# Tuning a minibinder against HypA, side chain by side chain

The target was the hydrogenase maturation nickel metallochaperone HypA from Actinomycetes.

Target sequence: MNVEEDLLSVPPEDGYVDGNAVAGAMSLALGRDATTIVLECAECGDRHRVAETRVYLRCPGMVVRCPACSACEVLLVDRPRRLQLTLMSIRTLGLP

Starting binder sequence: SKSLEELLAELRAVAYRLGPDNSRKIYLDFRKVVEKGEGAESRTLRELRFYHEVVAAEDPSDYSADERRFLEIMKELVEKAERR

Structure prediction before any mutation:
């Protein structure tokens, strides 16, 4: 049983990236640097920075999920005339 | 009318064409809801409904044919699962 080799040879079933992928879009939507924001999941209470989230980038929109319980926290819809940020399962969003 | 299982199979086919991103995650979430026999009480199903409502409110000309089909199947799945 070789755990390292198993992890390297099995791609993720759902294909997420970390939250740095949406930091720019979130900063534009919020009008301030999103990399310093702390999110508190409404479902499990886990507190994490944007970079720690799991992000799904395509089909339609970008979905930001809690790293602990996978609840949908933020939905970003980026269209030519507007960027829409929808808060979902978030209890608090801490701005410095 | 199509069963939950038929709708899941169609959703899987479209998600596969779209790739391993959010569409596959959404398919996996729907599959779990159906397998567990969950309905309107499901947190997962409420999140899927809310996601669909936000995304489907956008101009459909901004979406590909496969994306539009994916959203159509999602709507049917949410409505049918909520009613059981």
């Amino acid at each position: 049983m070789n755990v390292e080799e198993d992890l390297l040879s099995v791609p993720p079933e759902d294909g997420y990236v970390d939250g740095n992928a949406v930091a720019g879009a979130m900063s534009l939507a919020l009008g301030r640097d999103a990399t310093t924001i702390v999110l508190e999941c409404a479902e499990c209470g886990d507190r994490h920075r944007v970079a720690e989230t799991r992000v799904y980038l395509r089909c339609p929109g970008m979905v930001v999920r809690c790293p602990a319980c996978s609840a949908c926290e933020v939905l970003l819809v980026d269209r030519p005339r507007r960027l829409q940020l929808t808060l979902m399962s978030i209890r608090t969003l801490g701005l410095p | 009318s199509k069963s939950l299982e038929e709708l899941l199979a169609e959703l899987r086919a479209v998600a596969y064409r779209l790739g391993p991103d959010n569409s596959r995650k959404i398919y996996l979430d729907f599959r779990k809801v159906v397998e567990k026999g969950e309905g309107a009480e499901s947190r997962t199903l409420r999140e899927l409904r809310f996601y669909h409502e936000v995304v489907a409110a956008e101009d459909p000309s901004d979406y590909s044919a496969d994306e539009r089909r994916f959203l159509e199947i999602m709507k049917e799945l949410v409505e049918k699962a909520e009613r059981r």

All the structures here were modelled, so every effect on binding is a prediction and not a measurement.

## Round 1: K25→M

K25→M, in the binder's second helix, ranked worse than the start, which remained the template. The lysine had lain against the target's D14, Y56 and R65. Methionine kept Y56 and R65 and removed a positive charge from beside that arginine, but lost D14. Elsewhere, binder E47 lost its hydrogen bond to the backbone of target C72. These losses may have outweighed the charge relief and the new contacts made by binder Y16 and N22.

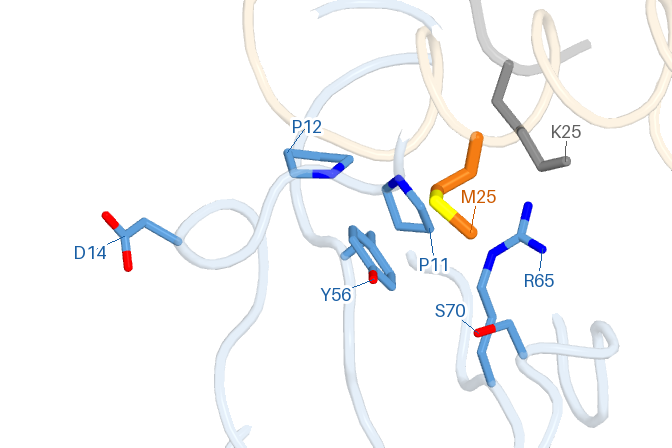
K25→M, with the old side chain in gray, the new one in orange and target residues including D14, Y56 and R65 in blue. Each close-up shows one of several predicted models, with close polar atoms joined by dashes; the discussion ignores those that don't recur across predictions.

## Round 2: E47→D + E58→F

With E47→D + E58→F, computed binding went up, and the pair entered the template. In the third helix, the shorter aspartate kept the hydrogen bonds to target S89 and the C72 backbone while no longer sitting close to the like charge of target E43. Binder R46 gained a salt bridge to E43 and a hydrogen bond to S89.

In the following loop, phenylalanine gave up a salt bridge to target R82 but spread across V77, R79, R82 and Q84. Long polar side chains offer plenty of carbon surface for a ring to rest on. Either substitution, or both, could have supplied the gain.

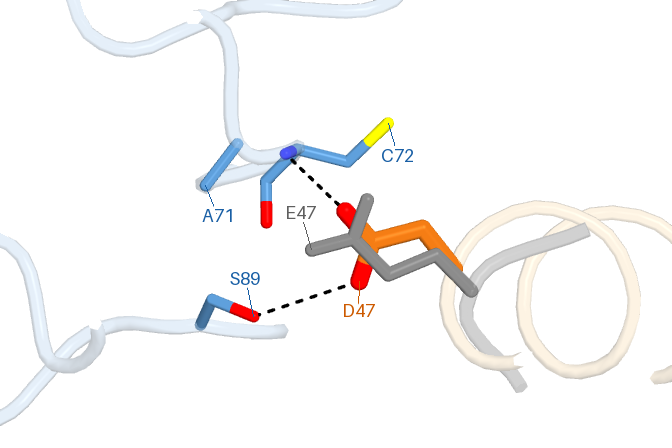
E47→D beside target A71, C72 and S89.

## Round 3: S23→Q + Y63→T

S23→Q + Y63→T gave a far poorer predicted binder and was dropped. Glutamine in the second helix made firmer contact with target C59, but in the loop, threonine only grazed target R79, where tyrosine had rested against both P60 and R79. The binder shifted on the target, and its D47 lost hold of target C72. Removing the ring may have taken away a support, though the larger glutamine could also have pushed the binder aside.

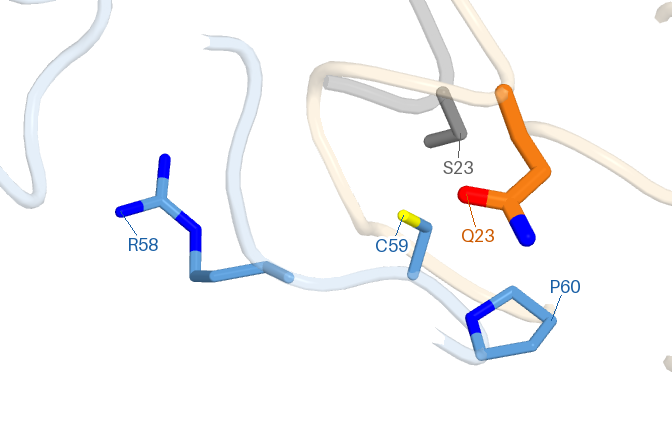
S23→Q next to target R58, C59 and P60.

## Round 4: D21→A

D21→A was predicted to be tolerated, ranking about level with the template, which stayed unchanged. The aspartate, at the start of the second helix, had formed a salt bridge with target R58, whereas alanine merely brushed target L57. The bridge apparently added little, as is common for charge pairs exposed to water.

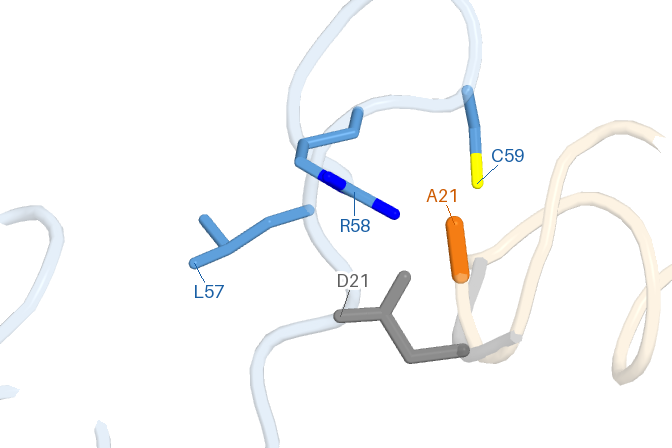
D21→A alongside target L57, R58 and C59.

## Round 5: I26→V + E67→Q

Computed binding went down with I26→V + E67→Q, and neither was kept. Binder position 26 had no lasting target contact with either side chain. Position 67, in the fourth helix, traded a faint contact with target P60 for one with C59. Binder R46 lost its hydrogen bond to target S89, but the contacts offered no clear explanation.

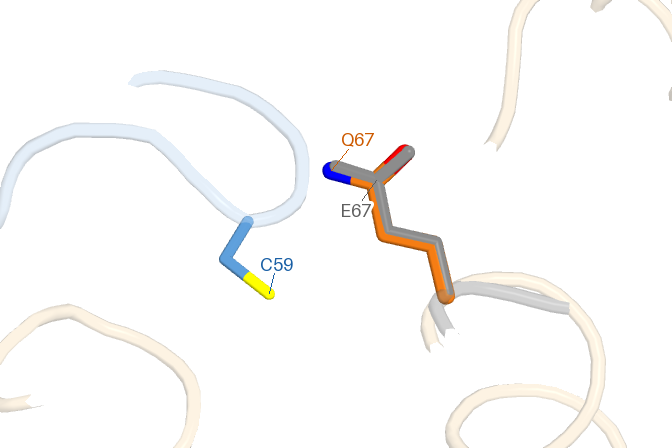
E67→Q near target C59, with the old binder laid onto the new pose.

## Round 6: Y51→L + F58→A

Y51→L + F58→A ranked worse, leaving the template as it was. Leucine in the third helix preserved the tyrosine's contacts with target V63 and L75, but had no hydroxyl to bond with the backbone of target P60. Alanine fell short of the patch around target V77 that phenylalanine had covered. Both losses were plausible causes, and this round could not separate them.

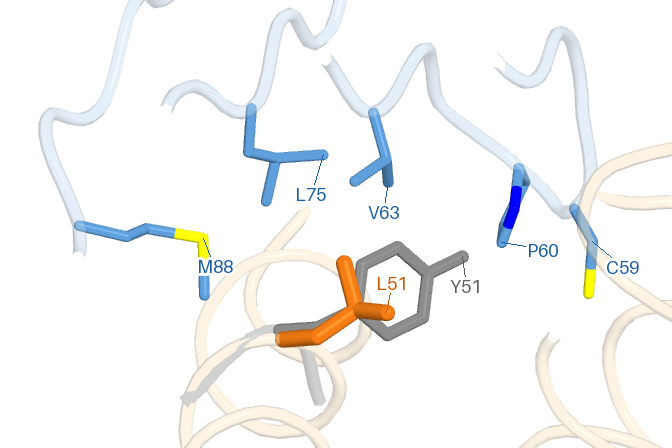
Y51→L among target C59, P60, V63, L75 and M88.

## Round 7: L28→N + D29→Y

L28→N + D29→Y, both in the second helix, was predicted to be severely damaging and was discarded. In the template, L28 had only skimmed target E13, while D29 formed a salt bridge with target R65. The variant could not be placed reliably on the target, so its contacts were unknown. Losing the bridge may have mattered, as may asparagine's weak tendency to form a helix.

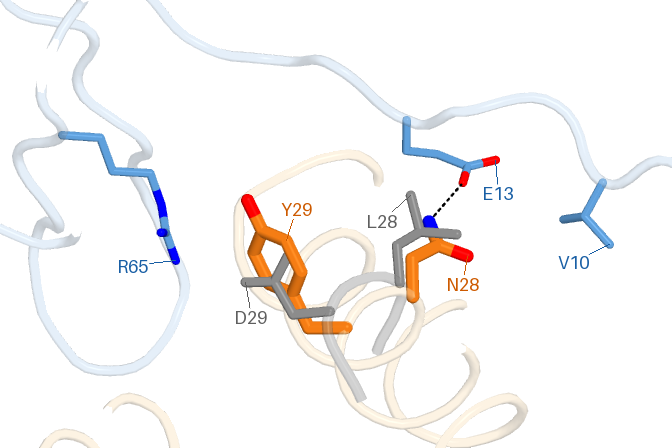
L28→N + D29→Y with target V10, E13 and R65.

## Round 8: D62→H

D62→H left computed binding about the same and was not carried forward. The loop aspartate had leaned on target R79, which histidine scarcely reached, and binder V54 lost contact with target T86. Neither contact seemed to bear much weight.

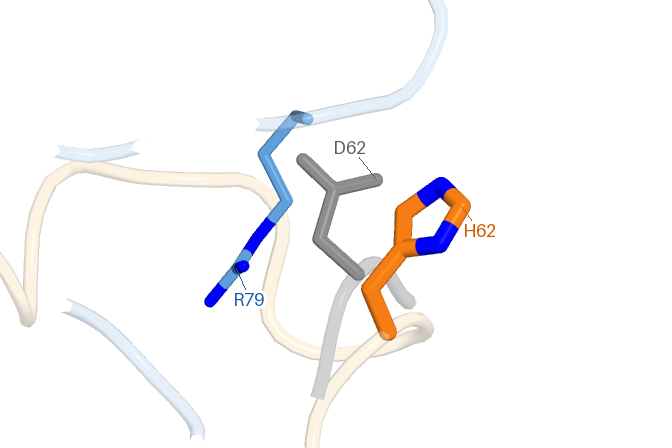
D62→H beside target R79.

## Round 9: K25→Y + D29→K

K25→Y + D29→K ranked far worse, so the template stood. Binder K25 had lain along target Y56 and R65, with D29 pairing with that same arginine. No trustworthy arrangement of the new complex emerged. Lysine at 29 would turn an attraction to R65 into a repulsion, a likely cost, although the bulky tyrosine could have contributed.

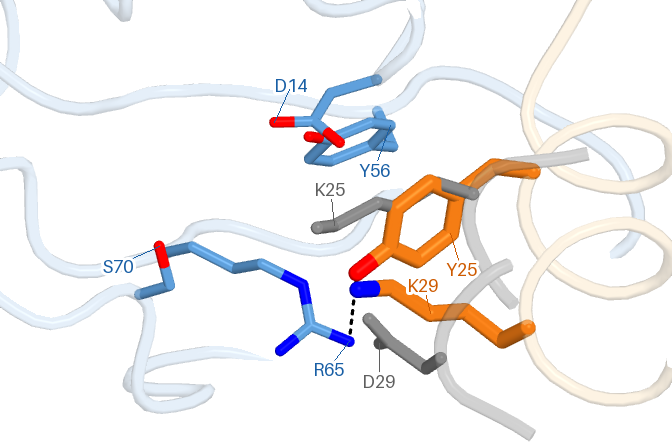
K25→Y + D29→K with target D14, Y56, R65 and S70.

## Round 10: D21→S

D21→S produced a better predicted binder, which became the template. Serine gave up the salt bridge to target R58 and made only light contacts along the target from Y56 to C59. Its binder neighbor N22, however, gained a backbone-to-backbone hydrogen bond with R58. Since alanine had made no real difference, removing the charge was probably not enough. The small polar serine may have helped the two main chains settle together.

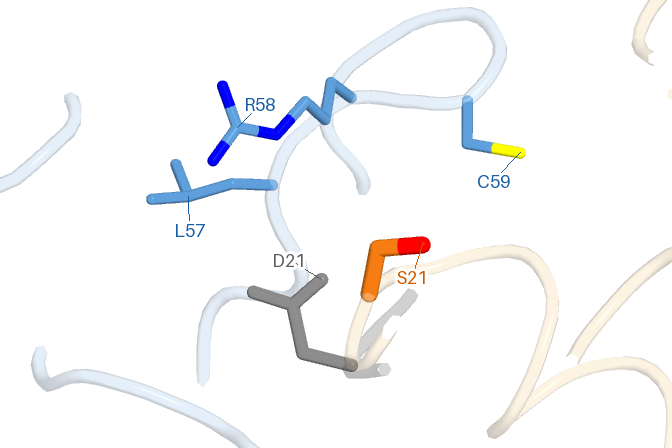
D21→S alongside target L57, R58 and C59.

## Round 11: R24→K + V54→A

R24→K + V54→A was predicted to be damaging and was set aside. At binder position 24, lysine made the same glancing contact with target P12 as arginine. In the third helix, alanine met target T86 but lost the valine's contact with L75, perhaps loosening the hydrophobic fit. Binder N22 also lost its backbone bond to target R58, and new polar contacts from binder S21 and E67 evidently did not compensate.

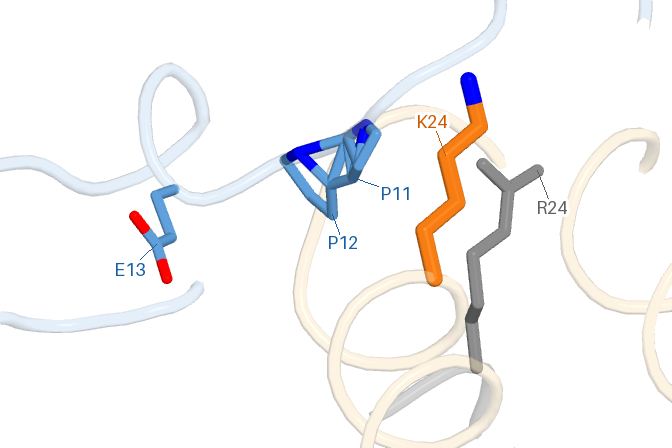
R24→K near target P11, P12 and E13.

## Round 12: N22→Y + I26→V

Computed binding went down sharply with N22→Y + I26→V, and the template was retained. Binder N22 had hydrogen-bonded to the target backbone at L57, R58 and P60. Tyrosine lay against target Y56, C59 and V63 and bonded to R65, but those backbone bonds were gone, suggesting that a ring was too large for this close approach. Valine at 26 lost a marginal contact with R65 and may have shared the blame.

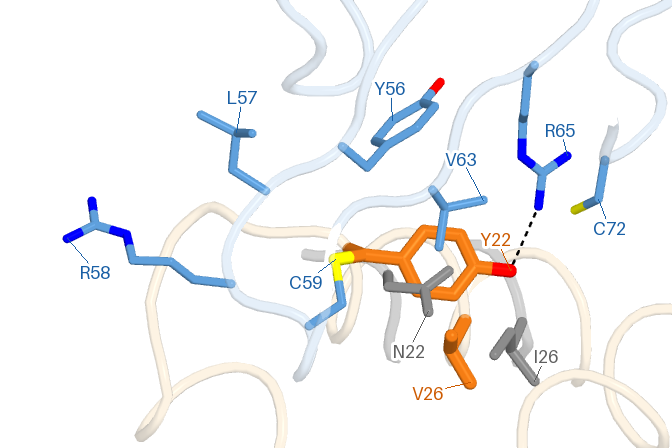
N22→Y + I26→V with target Y56, L57, R58, C59, V63 and R65.

## Round 13: Y63→L

Y63→L made a poorer predicted binder and was not adopted. Both side chains rested on target P60 from the binder's loop, so the contacts did not explain the difference. One possibility is that a flat aromatic ring fits against proline better than a branched side chain does.

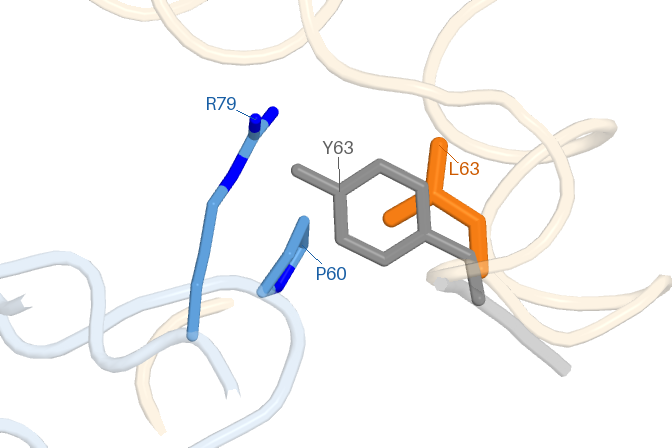
Y63→L next to target P60 and R79.

## Round 14: K25→E + F58→T

K25→E + F58→T ranked far worse and was rejected. Glutamate still lay against target Y56 and R65, yet formed no salt bridge with the arginine. Binder N22 gained a hydrogen bond to R65 and lost its bonds to the target backbone at L57, R58 and P60. Meanwhile, threonine retained only a trace of the phenylalanine's contacts, at target V77 and R82. Disturbing both regions together may explain the size of the drop.

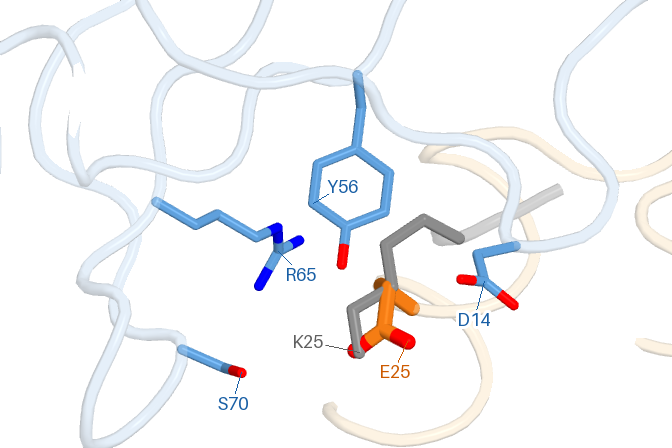
K25→E among target D14, Y56, R65 and S70.

## Round 15: P20→S + R43→H

P20→S + R43→H was predicted to be advantageous, and both joined the template. Proline, just before the second helix, had made no consistent target contact. Serine, which unlike proline can donate hydrogen bonds, nestled against target R58 and C59 and bonded to their backbone. Binder S21 gained a bond to the backbone of target L57, although N22 lost its bond to R58.

In the third helix, histidine stayed against target E43 but gave up the arginine's contacts with target A71 and the C69 backbone. The new bonds around S20 offered an appealing explanation, but neither substitution was tested alone.

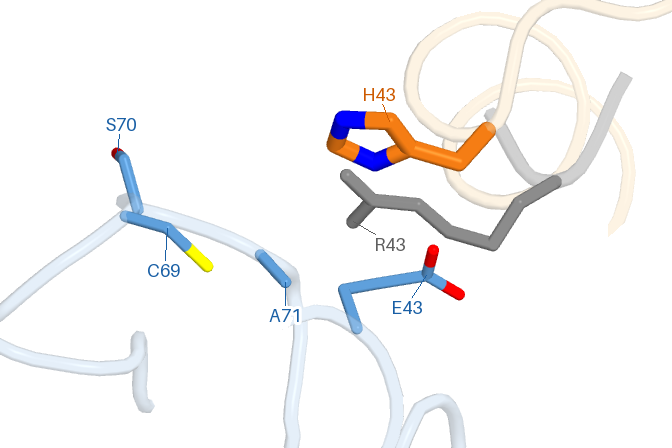
R43→H beside target E43, C69, S70 and A71.

## Round 16: H43→R + F70→D

H43→R + F70→D sent computed binding far down, so the template kept H43 and F70. Arginine recovered its earlier contacts. In the fourth helix, phenylalanine had sat against target P60, which aspartate hardly reached. Binder S20 and N22 lost bonds to the target backbone at C59 and P60, and the bridge from binder D29 to target R65 broke. Because earlier templates had carried R43, a charge in place of the hydrophobic ring was the likelier main cause, though it was not isolated.

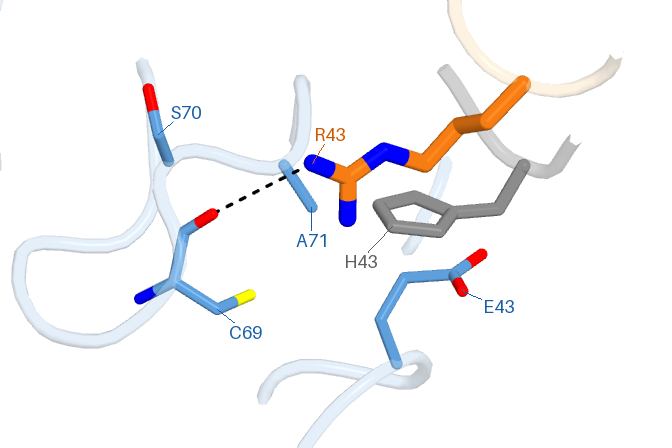
H43→R beside target E43, C69, S70 and A71.

## Round 17: Y27→L

Y27→L ranked about the same, and the template kept its tyrosine. Neither side chain at this second-helix position engaged the target in a sustained way, which probably explained the tolerance.

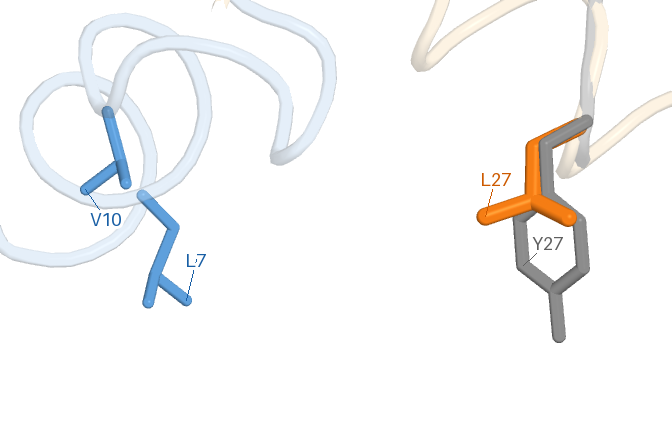
Y27→L with target L7 and V10.

## The best design and what HypA favors

The round 15 design was the best overall and ranked far better than the start. It carried P20→S + D21→S + R43→H + E47→D + E58→F.

Final binder sequence: SKSLEELLAELRAVAYRLGSSNSRKIYLDFRKVVEKGEGAESHTLRDLRFYHEVVAAFDPSDYSADERRFLEIMKELVEKAERR

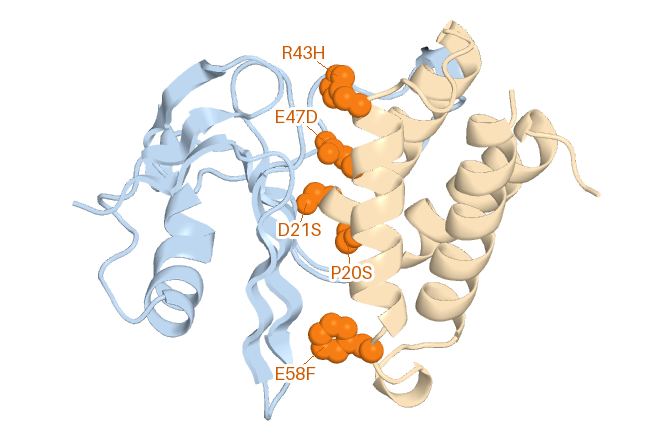
The whole final complex, with the target in pale blue, the binder in pale orange and side chains that differ from the start as orange spheres.

The predictions favor small polar residues at binder positions 20 to 22, where serine, serine and asparagine hydrogen-bond to the target backbone from L57 to P60. They also favor surrounding target P60 with aromatic and hydrophobic side chains, supplied by binder Y51, V55, Y63, F70 and L71. On the neighboring target strands, binder Y51, V54 and V55 cover L75, F50 meets T86, and the large ring of F58 spans V77, R79 and Q84.

Among charged positions, the favored binder has D29 opposite target R65, keeps K25 despite the nearby like charge, and pairs R46 with target E43. The short acid D47 reaches target C72 and S89 without crowding E43. The binder's acids at 21 and 62 and its ring at 27 appear dispensable.

The predictions argue against bulk at binder position 22, replacing K25 or D29, shrinking the side chains at 51, 54, 58 or 63, and putting an acid at 70. Most of those warnings come from paired substitutions, so they apply more firmly to the combinations than to any single position.